Designing a minibinder against a nuclear transport factor 2 family protein

The target is a nuclear transport factor 2 family protein from the Terrabacteria group.

Target sequence: MAEVMTQDLTATVDAYFAMWNEEDTTKRAQHIEEAWADNGRYVDPARDAEGHAALNDTVSAARPHFPGHTVRRTSAIDSHHDQLRFAWQVVGPDGSVPVAGIDVGVLAPDGRLQRITGFFGELAQEGAA

Starting binder, 89 residues: MSRRELYEEMLRDLGEEIVKKGKKIVTAEEAKEAFKEALEEIKKEYGLEELSIEDFIVMMPALDEEGIYTFQTYNKRDQIFVEVEVEAR

Predicted complex (target, then binder):
Amino acid sequence: MAEVMTQDLTATVDAYFAMWNEEDTTKRAQHIEEAWADNGRYVDPARDAEGHAALNDTVSAARPHFPGHTVRRTSAIDSHHDQLRFAWQVVGPDGSVPVAGIDVGVLAPDGRLQRITGFFGELAQEGAA
Amino acid sequence: MSRRELYEEMLRDLGEEIVKKGKKIVTAEEAKEAFKEALEEIKKEYGLEELSIEDFIVMMPALDEEGIYTFQTYNKRDQIFVEVEVEAR
């Protein structure tokens, strides 16, 4: 069983959050380079982007919906093998949290992110119809 | 009509109403309140009386340089994201 040992997991996830929190697209590209494999893919209910340029563009498209907000990790990073997960919140300048959720991801062999799949909110209860 | 199509149609009506009223939305709380008011006015029309604002994650509408608003919501009960575009004028 291969372990991913080429890059610090916390540093990778920190760069991933810096991607979301960086307004300057040139600086954001540097965060993306640090966090993501060349063909890394981010997907959640609102968006699906693969590759560094598409990732940068998808963040630019998302940020106008959350002006002045910060995305922060709200849990430890849970991991095993090449898999990881953590919780997050989008926090407004007034302290409100319009969106929260969980990301699940897969690391590339060099320790950068190959995939992040985001889910919004808490799990729905079964049979809520 | 699928559940997604129903939510898309409802969000389009809500977005058009918000634009028509000319509401100034500057904060996430203001966006949620505008959505709440519109939802309560029209949900019976769509057969969605059981829904409340707490069933939705409401994002701030985004206006592009071409005068097109994008409205986005996520329905937590059905786990459905929808997005619609509405002209500002």
């Amino acid at each position: 069983m291969a372990e991913v040992m080429t890059q610090d997991l916390t540093a990778t996830v920190d760069a991933y959050f810096a991607m979301w929190n960086e307004e300057d697209t040139t600086k954001r590209a540097q965060h993306i380079e640090e966090a993501w494999a060349d063909n890394g893919r981010y997907v959640d209910p609102a968006r699906d982007a693969e590759g560094h340029a598409a990732l940068n563009d998808t963040v630019s498209a998302a940020r106008p919906h959350f002006p002045g907000h910060t995305v922060r990790r709200t849990s430890a990073i849970d991991s095993h093998h090449d898999q990881l997960r953590f919780a997050w919140q989008v926090v407004g300048p007034d302290g409100s949290v319009p969106v929260a959720g969980i990301d699940v991801g897969v690391l590339a062999p060099d320790g950068r992110l190959q995939r992040i799949t985001g889910f919004f909110g808490e799990l729905a209860q079964e049979g809520a119809a | 009509m699928s559940r997604r199509e129903l939510y898309e149609e409802m969000l389009r009506d809500l977005g058009e109403e918000i634009v028509k009223k000319g509401k100034k939305i500057v904060t996430a709380e203001e966006a949620k309140e505008a959505f709440k008011e519109a939802l309560e006015e029209i949900k019976k029309e769509y057969g969605l009386e059981e829904l409340s604002i707490e069933d939705f994650i409401v994002m701030m509408p985004a206006l592009d340089e071409e005068g097109i608003y994008t409205f986005q919501t996520y329905n937590k009960r059905d786990q459905i994201f929808v997005e619609v575009e509405v002209e500002a004028r």

All the structures and binding outcomes here are computed predictions, not measurements.

The binder mutant Ala62→Leu/Gln72→Asn is likely a setback for binding. Both positions lie on strands facing the target's His65. Leu62 touches the target's Pro64 and His65, as alanine does. The shorter Asn72 keeps glutamine's hydrogen bond to His65 but no longer rests against it, and the binder's Thr70 loses touch with it too. Looser packing around this histidine may be the cost, and the starting design stays.

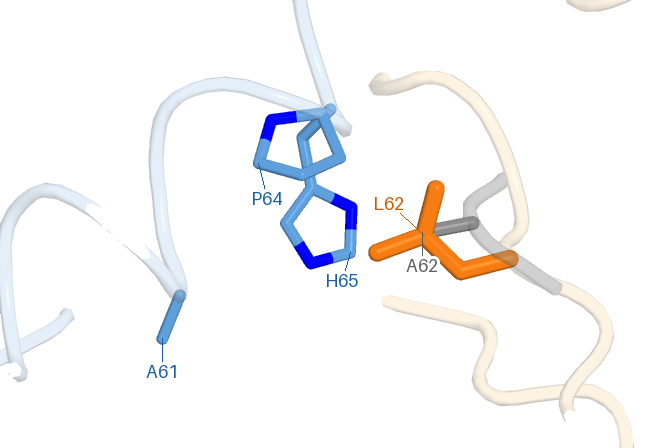
Ala62→Leu beside the target's Pro64 and His65, with the old side chain in gray, the new one in orange and target residues in blue. Each close-up shows one of several predicted models, with close polar atoms joined by dashes; the text counts only contacts that most of the models share.

Per the model, binding after Ala28→Leu/Tyr74→Phe moves upward from the starting design. Leu28, in the binder's second helix, offers the target's Pro98 more hydrocarbon than alanine does. Phe74, on the third strand, keeps tyrosine's contacts with the target's Pro45 and Phe120 while shedding a hydroxyl. Either could suit these nonpolar partners, even though the binder's Ala62 slips away from the target's Pro64. Both mutations are carried forward in what is now the best design so far.

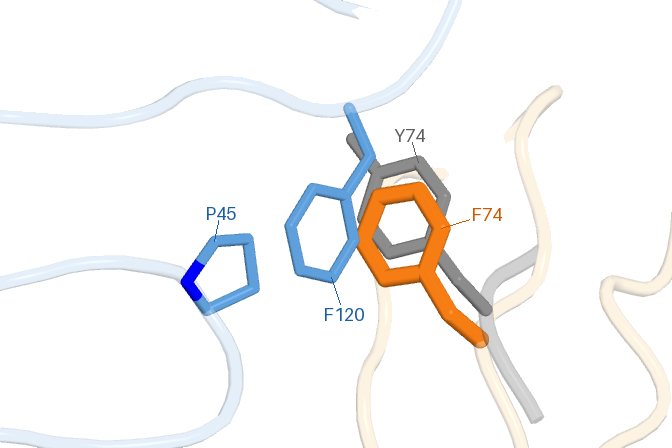
Tyr74→Phe with the target's Pro45 and Phe120.

The Phe74→Leu/Arg77→Phe mutant is predicted to bind far less tightly than the best design so far. Leu74 still reaches the target's Pro45 and Phe120, but without a flat aromatic face. In a binder loop, Arg77 only grazes the target's Ala129, whereas Phe77 settles on Ala124. The binder's Gln79 also gains contacts with the target's Pro45 and Phe119 and a hydrogen bond to the backbone of Phe120. These additions apparently fail to make up for what is lost, perhaps the ring at 74.

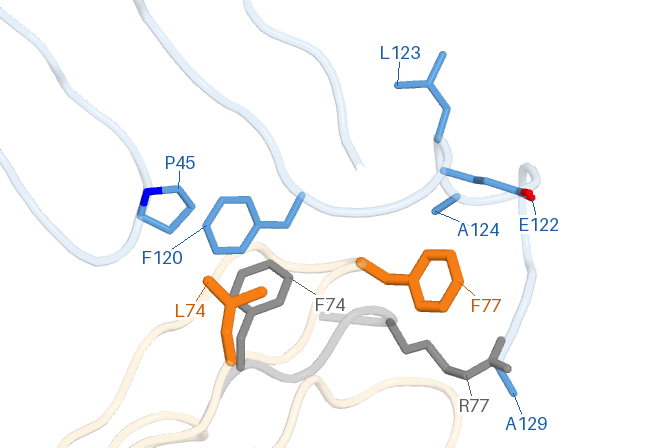
Phe74→Leu/Arg77→Phe near the target's Pro45, Phe120, Ala124 and Ala129.

With Thr70→Gln/Phe74→Leu, predicted binding deteriorates sharply relative to the best design so far. Gln70, on the third strand, keeps threonine's contact with the target's His65 and adds a hydrogen bond to it. Leu74 again meets Pro45 and Phe120, and the binder's Gln79 makes the same new contacts as before. Two large losses now share Leu74, which makes it the likelier cause.

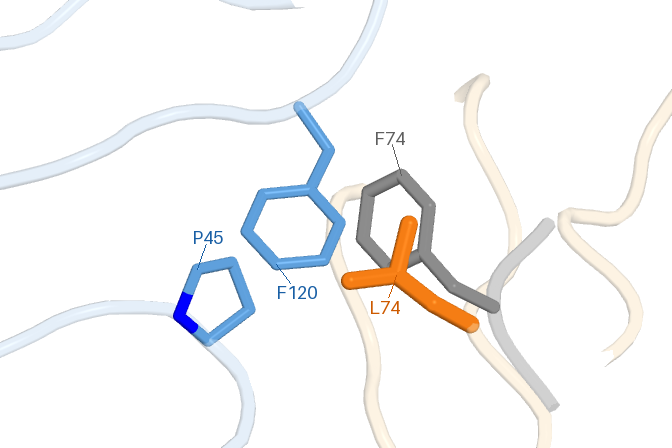
Phe74→Leu against the target's Pro45 and Phe120.

Met59→Phe/Glu66→Asp against the best design so far is a predicted tie. On the binder's first strand, methionine and phenylalanine both lie against the target's Phe66, so this spot seems to accept either large hydrophobic side chain. The binder's loop residue 66 has no lasting contact with the target as either acid. Neither mutation is kept.

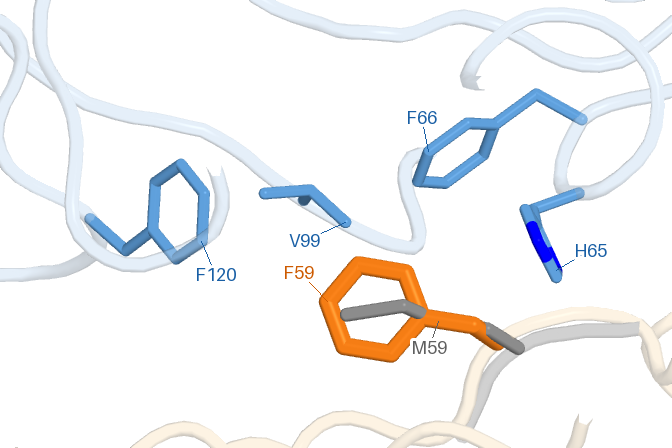
Met59→Phe among the target's His65, Phe66, Val99 and Phe120.

In this binder, Phe74→Lys/Phe81→His greatly reduces predicted binding. Phe74 normally covers the target's Pro45 and Phe120, while Phe81, on the fourth strand, covers Pro45 and Ala46. The mutant cannot be placed reliably on the target, so its contacts are unknown. A charge and a polar ring are plausibly poor replacements on this nonpolar patch.

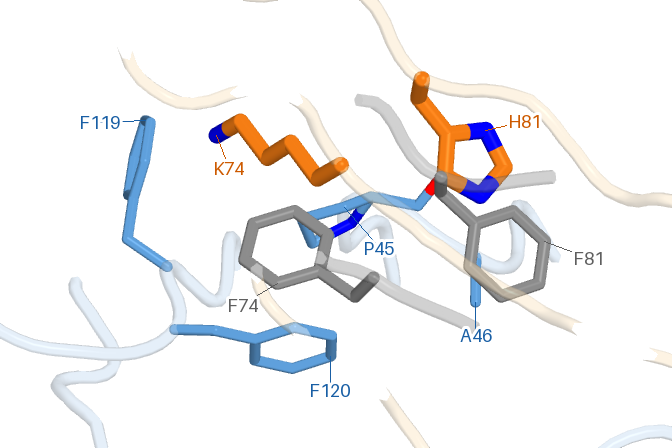
Phe81→His and Phe74→Lys near the target's Pro45, Ala46, Phe119 and Phe120.

Ile57→Leu/Phe81→Leu is likely a major setback. On the first strand, Ile57 touches the target's Val99, and Leu57 spreads to Phe66, Pro98 and Phe120 as well. Leu81 retains the contacts with Pro45 and Ala46. The contacts alone do not explain the drop, though leucine may fit the proline less well than a flat ring does.

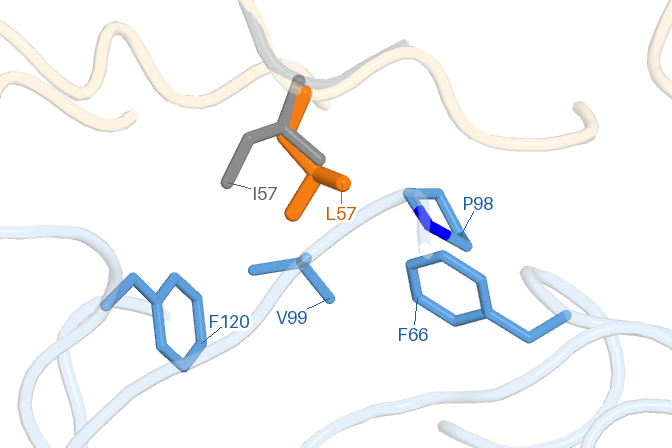
Ile57→Leu among the target's Phe66, Pro98, Val99 and Phe120.

After Ala62→Ser/Lys76→Ile, modelled binding falls far below that of the best design so far. Ala62, on the second strand, rests on the target's His65, but the more polar serine hardly reaches it. Loop position 76 makes no consistent target contact with either side chain. The weakened histidine contact is the visible difference, although an effect of isoleucine on the binder's loop cannot be excluded.

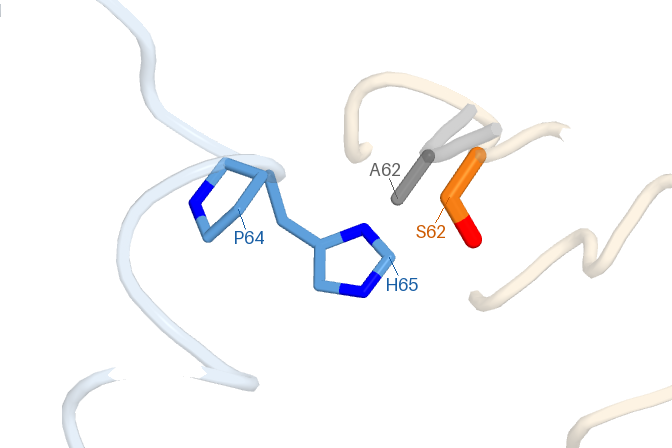
Ala62→Ser beside the target's Pro64 and His65.

The Leu28→Asn/Phe74→Ile mutant is expected to bind less tightly than the best design so far. Asn28 stays against the target's Pro98 and adds hydrogen bonds to His69 and Ser96. Ile74 holds on to Phe120 but loses Pro45. Elsewhere, the binder's Ala62 picks up the target's Pro64, and Gln79 picks up Pro45 and Phe119. The new polar bonds may not repay the lost nonpolar coverage, since they have to compete with water.

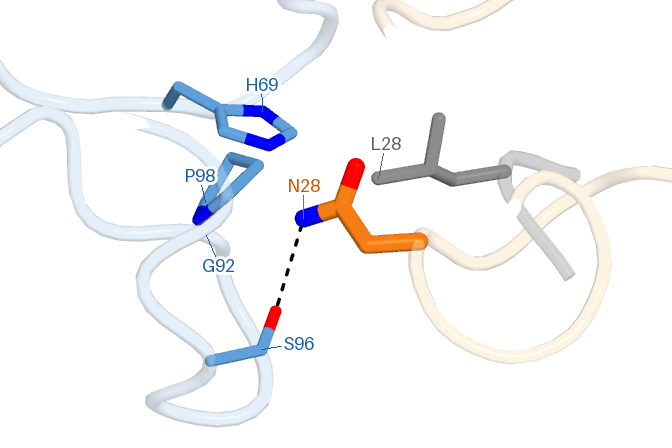
Leu28→Asn with the target's His69, Ser96 and Pro98.

For Ala62→Glu/Lys76→Phe, predicted binding deteriorates steeply. Glu62 extends alanine's contact with the target's His65 to Pro64, and Phe76 reaches Phe120 and Gly121, where lysine has no stable partner. Meanwhile the binder's Thr70 loses His65. The price may come from putting a carboxylate against a proline ring, which offers it no hydrogen bond.

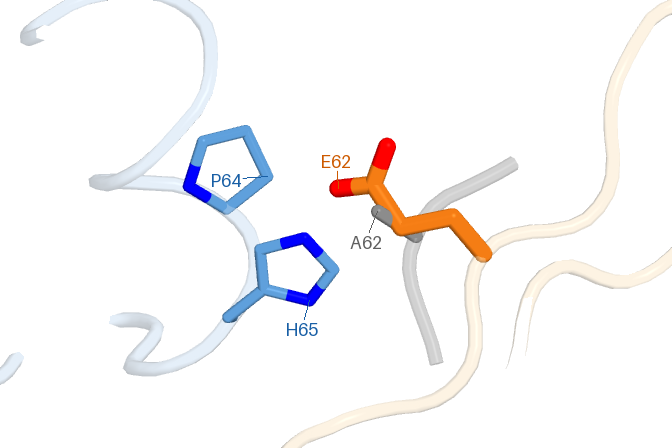
Ala62→Glu next to the target's Pro64 and His65.

Between Thr70→Lys/Phe81→Glu and the best design so far, the predicted advantage lies heavily with the latter. Charges replace a threonine resting on the target's His65 and a ring resting on Pro45 and Ala46, and no dependable binding arrangement emerges. Glutamate seems a poor match for proline and alanine, though the lysine may contribute too.

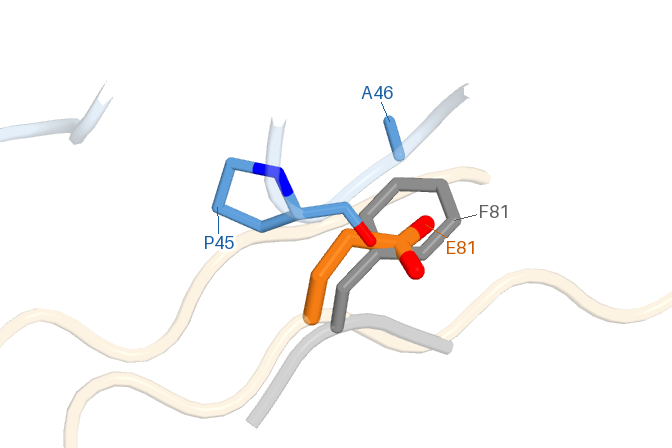
Phe81→Glu by the target's Pro45 and Ala46.

Met60→Pro/Phe81→Leu strongly reduces predicted binding, and the mutant's position on the target is uncertain. Met60, in a binder loop, hydrogen-bonds through its backbone to the target's His65, including a backbone-to-backbone bond, and lies against His65 and Pro67. Proline has no amide hydrogen and restricts the backbone, so it could disrupt this arrangement. Leu81 also appears in an earlier large loss, so proline cannot take all the blame.

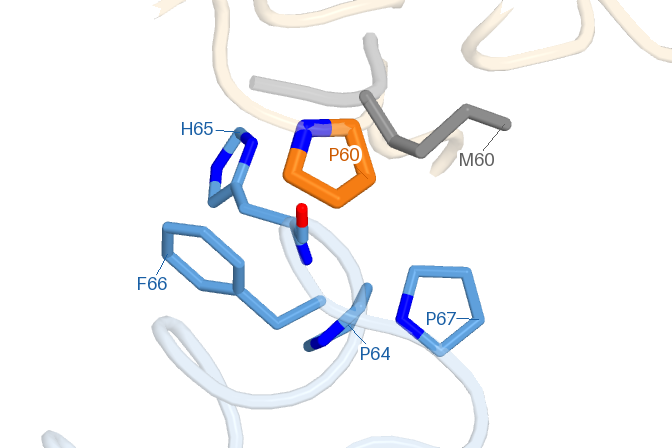
Met60→Pro, with the mutant laid onto the earlier design's pose, near the target's Pro64, His65, Phe66 and Pro67.

Ala62→Glu/Gln79→Glu is likely another large setback. In the best design so far, Ala62 touches the target's His65, and Gln79, on the fourth strand, just brushes Phe120. The mutant has no trustworthy placement. Glu62 recurs from a previous loss, and an acid at 79 might also be repelled by the target's nearby Glu122.

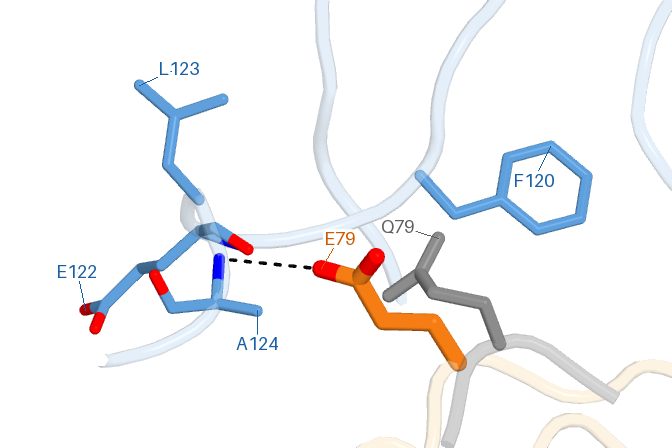
Gln79→Glu near the target's Phe120, Glu122, Leu123 and Ala124.

Per the model, binding after Met60→Ser/Ala62→His moves far downward, again without a reliable arrangement of the complex. Serine can still make backbone hydrogen bonds, but it lacks the long side chain that methionine lays over the target's His65 and Pro67. Histidine puts a polar ring where alanine meets His65. Together they probably strip nonpolar contact from this part of the site.

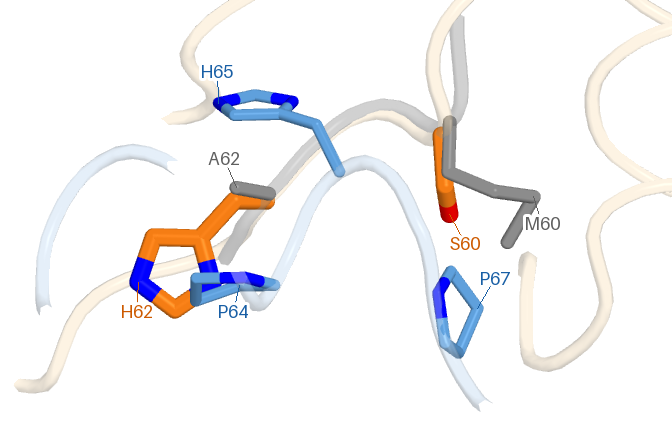
Met60→Ser/Ala62→His around the target's Pro64, His65 and Pro67.

The Gln79→Leu/Phe81→Asn mutant is predicted to bind less tightly than the best design so far. Leu79 gives up glutamine's faint contact with the target's Phe120, while Asn81 still touches Pro45 and Ala46 with a smaller, polar side chain. The binder's Ala62 gains the target's Pro64, but Gln72 no longer lies against His65. Losing the ring at 81 may again matter, though the contacts do not show why this drop is milder than those involving Leu81.

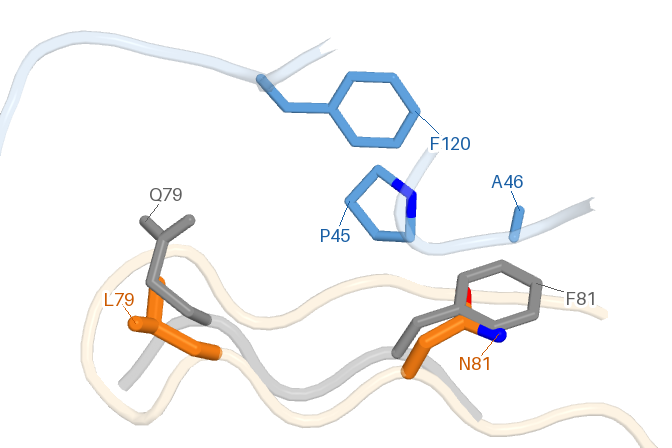
Phe81→Asn and Gln79→Leu with the target's Pro45, Ala46 and Phe120.

With Phe74→Trp/Phe81→Leu, expected binding deteriorates severely. Both residues keep their target partners, Pro45 and Phe120 for Trp74, and Pro45 and Ala46 for Leu81, so the contacts give little explanation. Tryptophan may be too bulky, but every mutant carrying Leu81 has fared much worse, which leaves its role unresolved.

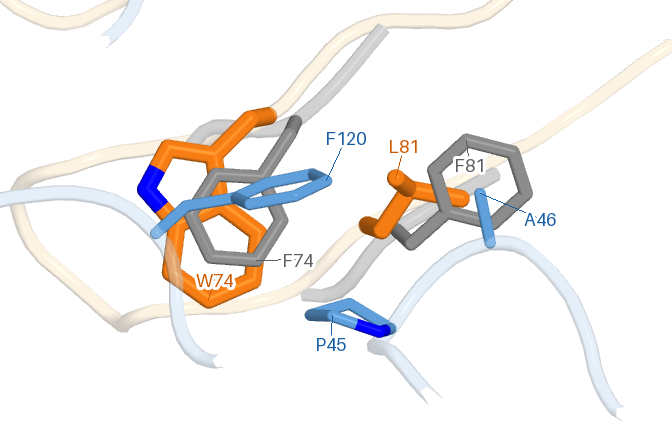
Phe81→Leu and Phe74→Trp against the target's Pro45, Ala46 and Phe120.

Ala62→Ile/Thr70→Glu against the best design so far gives the predicted advantage to the mutant. Ile62 covers both Pro64 and His65 of the target, where alanine reaches only His65. Glu70 makes just glancing contact with the histidine that threonine rests on. Isoleucine is nonpolar, and its branching near the backbone suits a strand, which could set it apart from the leucine tried earlier. The glutamate's share cannot be separated out, and both mutations are carried forward.

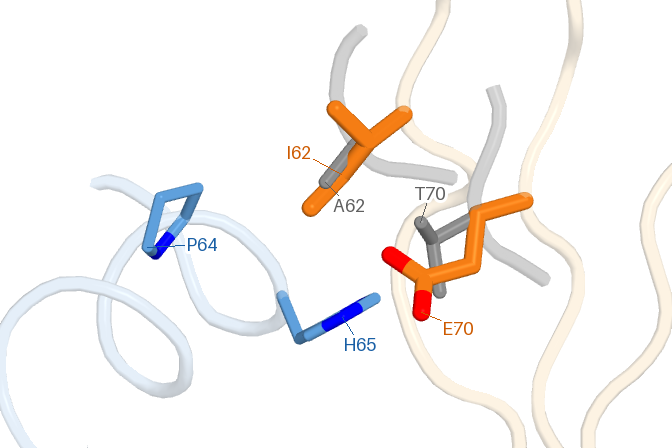
Ala62→Ile/Thr70→Glu beside the target's Pro64 and His65.

In this updated binder, Ile57→Met/Gln79→Trp greatly reduces predicted binding. Met57 keeps isoleucine's contact with the target's Val99 and adds Phe120. Trp79 lies on Leu123 and Ala124, whereas glutamine only skims Phe120 and Glu122. The contacts do not account for the loss, although both replacements tried at 57 give up isoleucine's strand-friendly branching. The mutant is set aside.

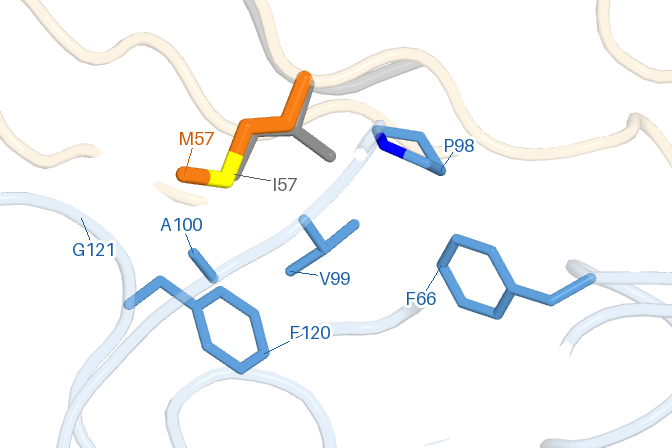
Ile57→Met among the target's Phe66, Pro98, Val99 and Phe120.

The best design overall carries Ala28→Leu/Ala62→Ile/Thr70→Glu/Tyr74→Phe. It is predicted to bind far better than the starting design, with a confidently modelled interface.

Final sequence: MSRRELYEEMLRDLGEEIVKKGKKIVTLEEAKEAFKEALEEIKKEYGLEELSIEDFIVMMPILDEEGIYEFQTFNKRDQIFVEVEVEAR

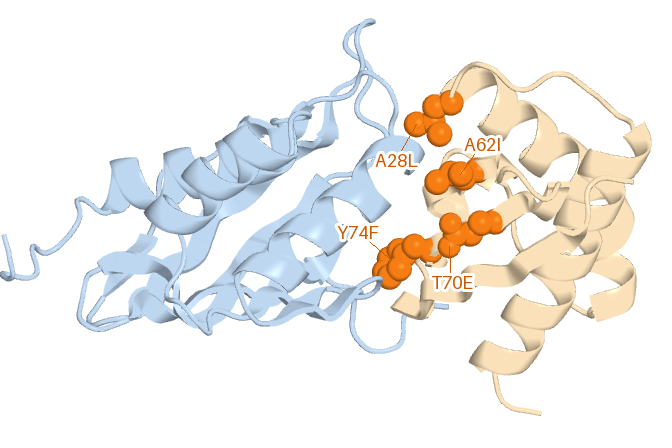
The final complex, with the target in pale blue, the binder in pale orange and the side chains that differ from the start as orange spheres.

The predictions favor a mostly nonpolar binder surface with a few hydrogen bonds focused on the target's His65. Around that histidine, they favor Met60 with its backbone bonds and its contact with the target's Pro67, Gln72 as a hydrogen-bonding partner, and a branched hydrophobe, Ile62, that also covers Pro64. Binder position 70 tolerates glutamate, at least alongside Ile62.

At the target's Pro45, Ala46 and Phe120, the predictions favor phenylalanine at both binder positions 74 and 81. The binder's Leu28 meets the target's Phe66, His69 and Pro98 in the final complex, Ile57 meets Val99, and either methionine or phenylalanine serves at 59 against Phe66.

Since the mutations come in pairs, these preferences are inferences. The changes to avoid appear to be replacing either phenylalanine, putting polar or charged side chains at 62, and swapping out Met60 or Ile57. Extra contacts from binder positions 76, 77 and 79 never accompany a predicted gain, so the predictions favor a good fit on the central patches over a wider reach.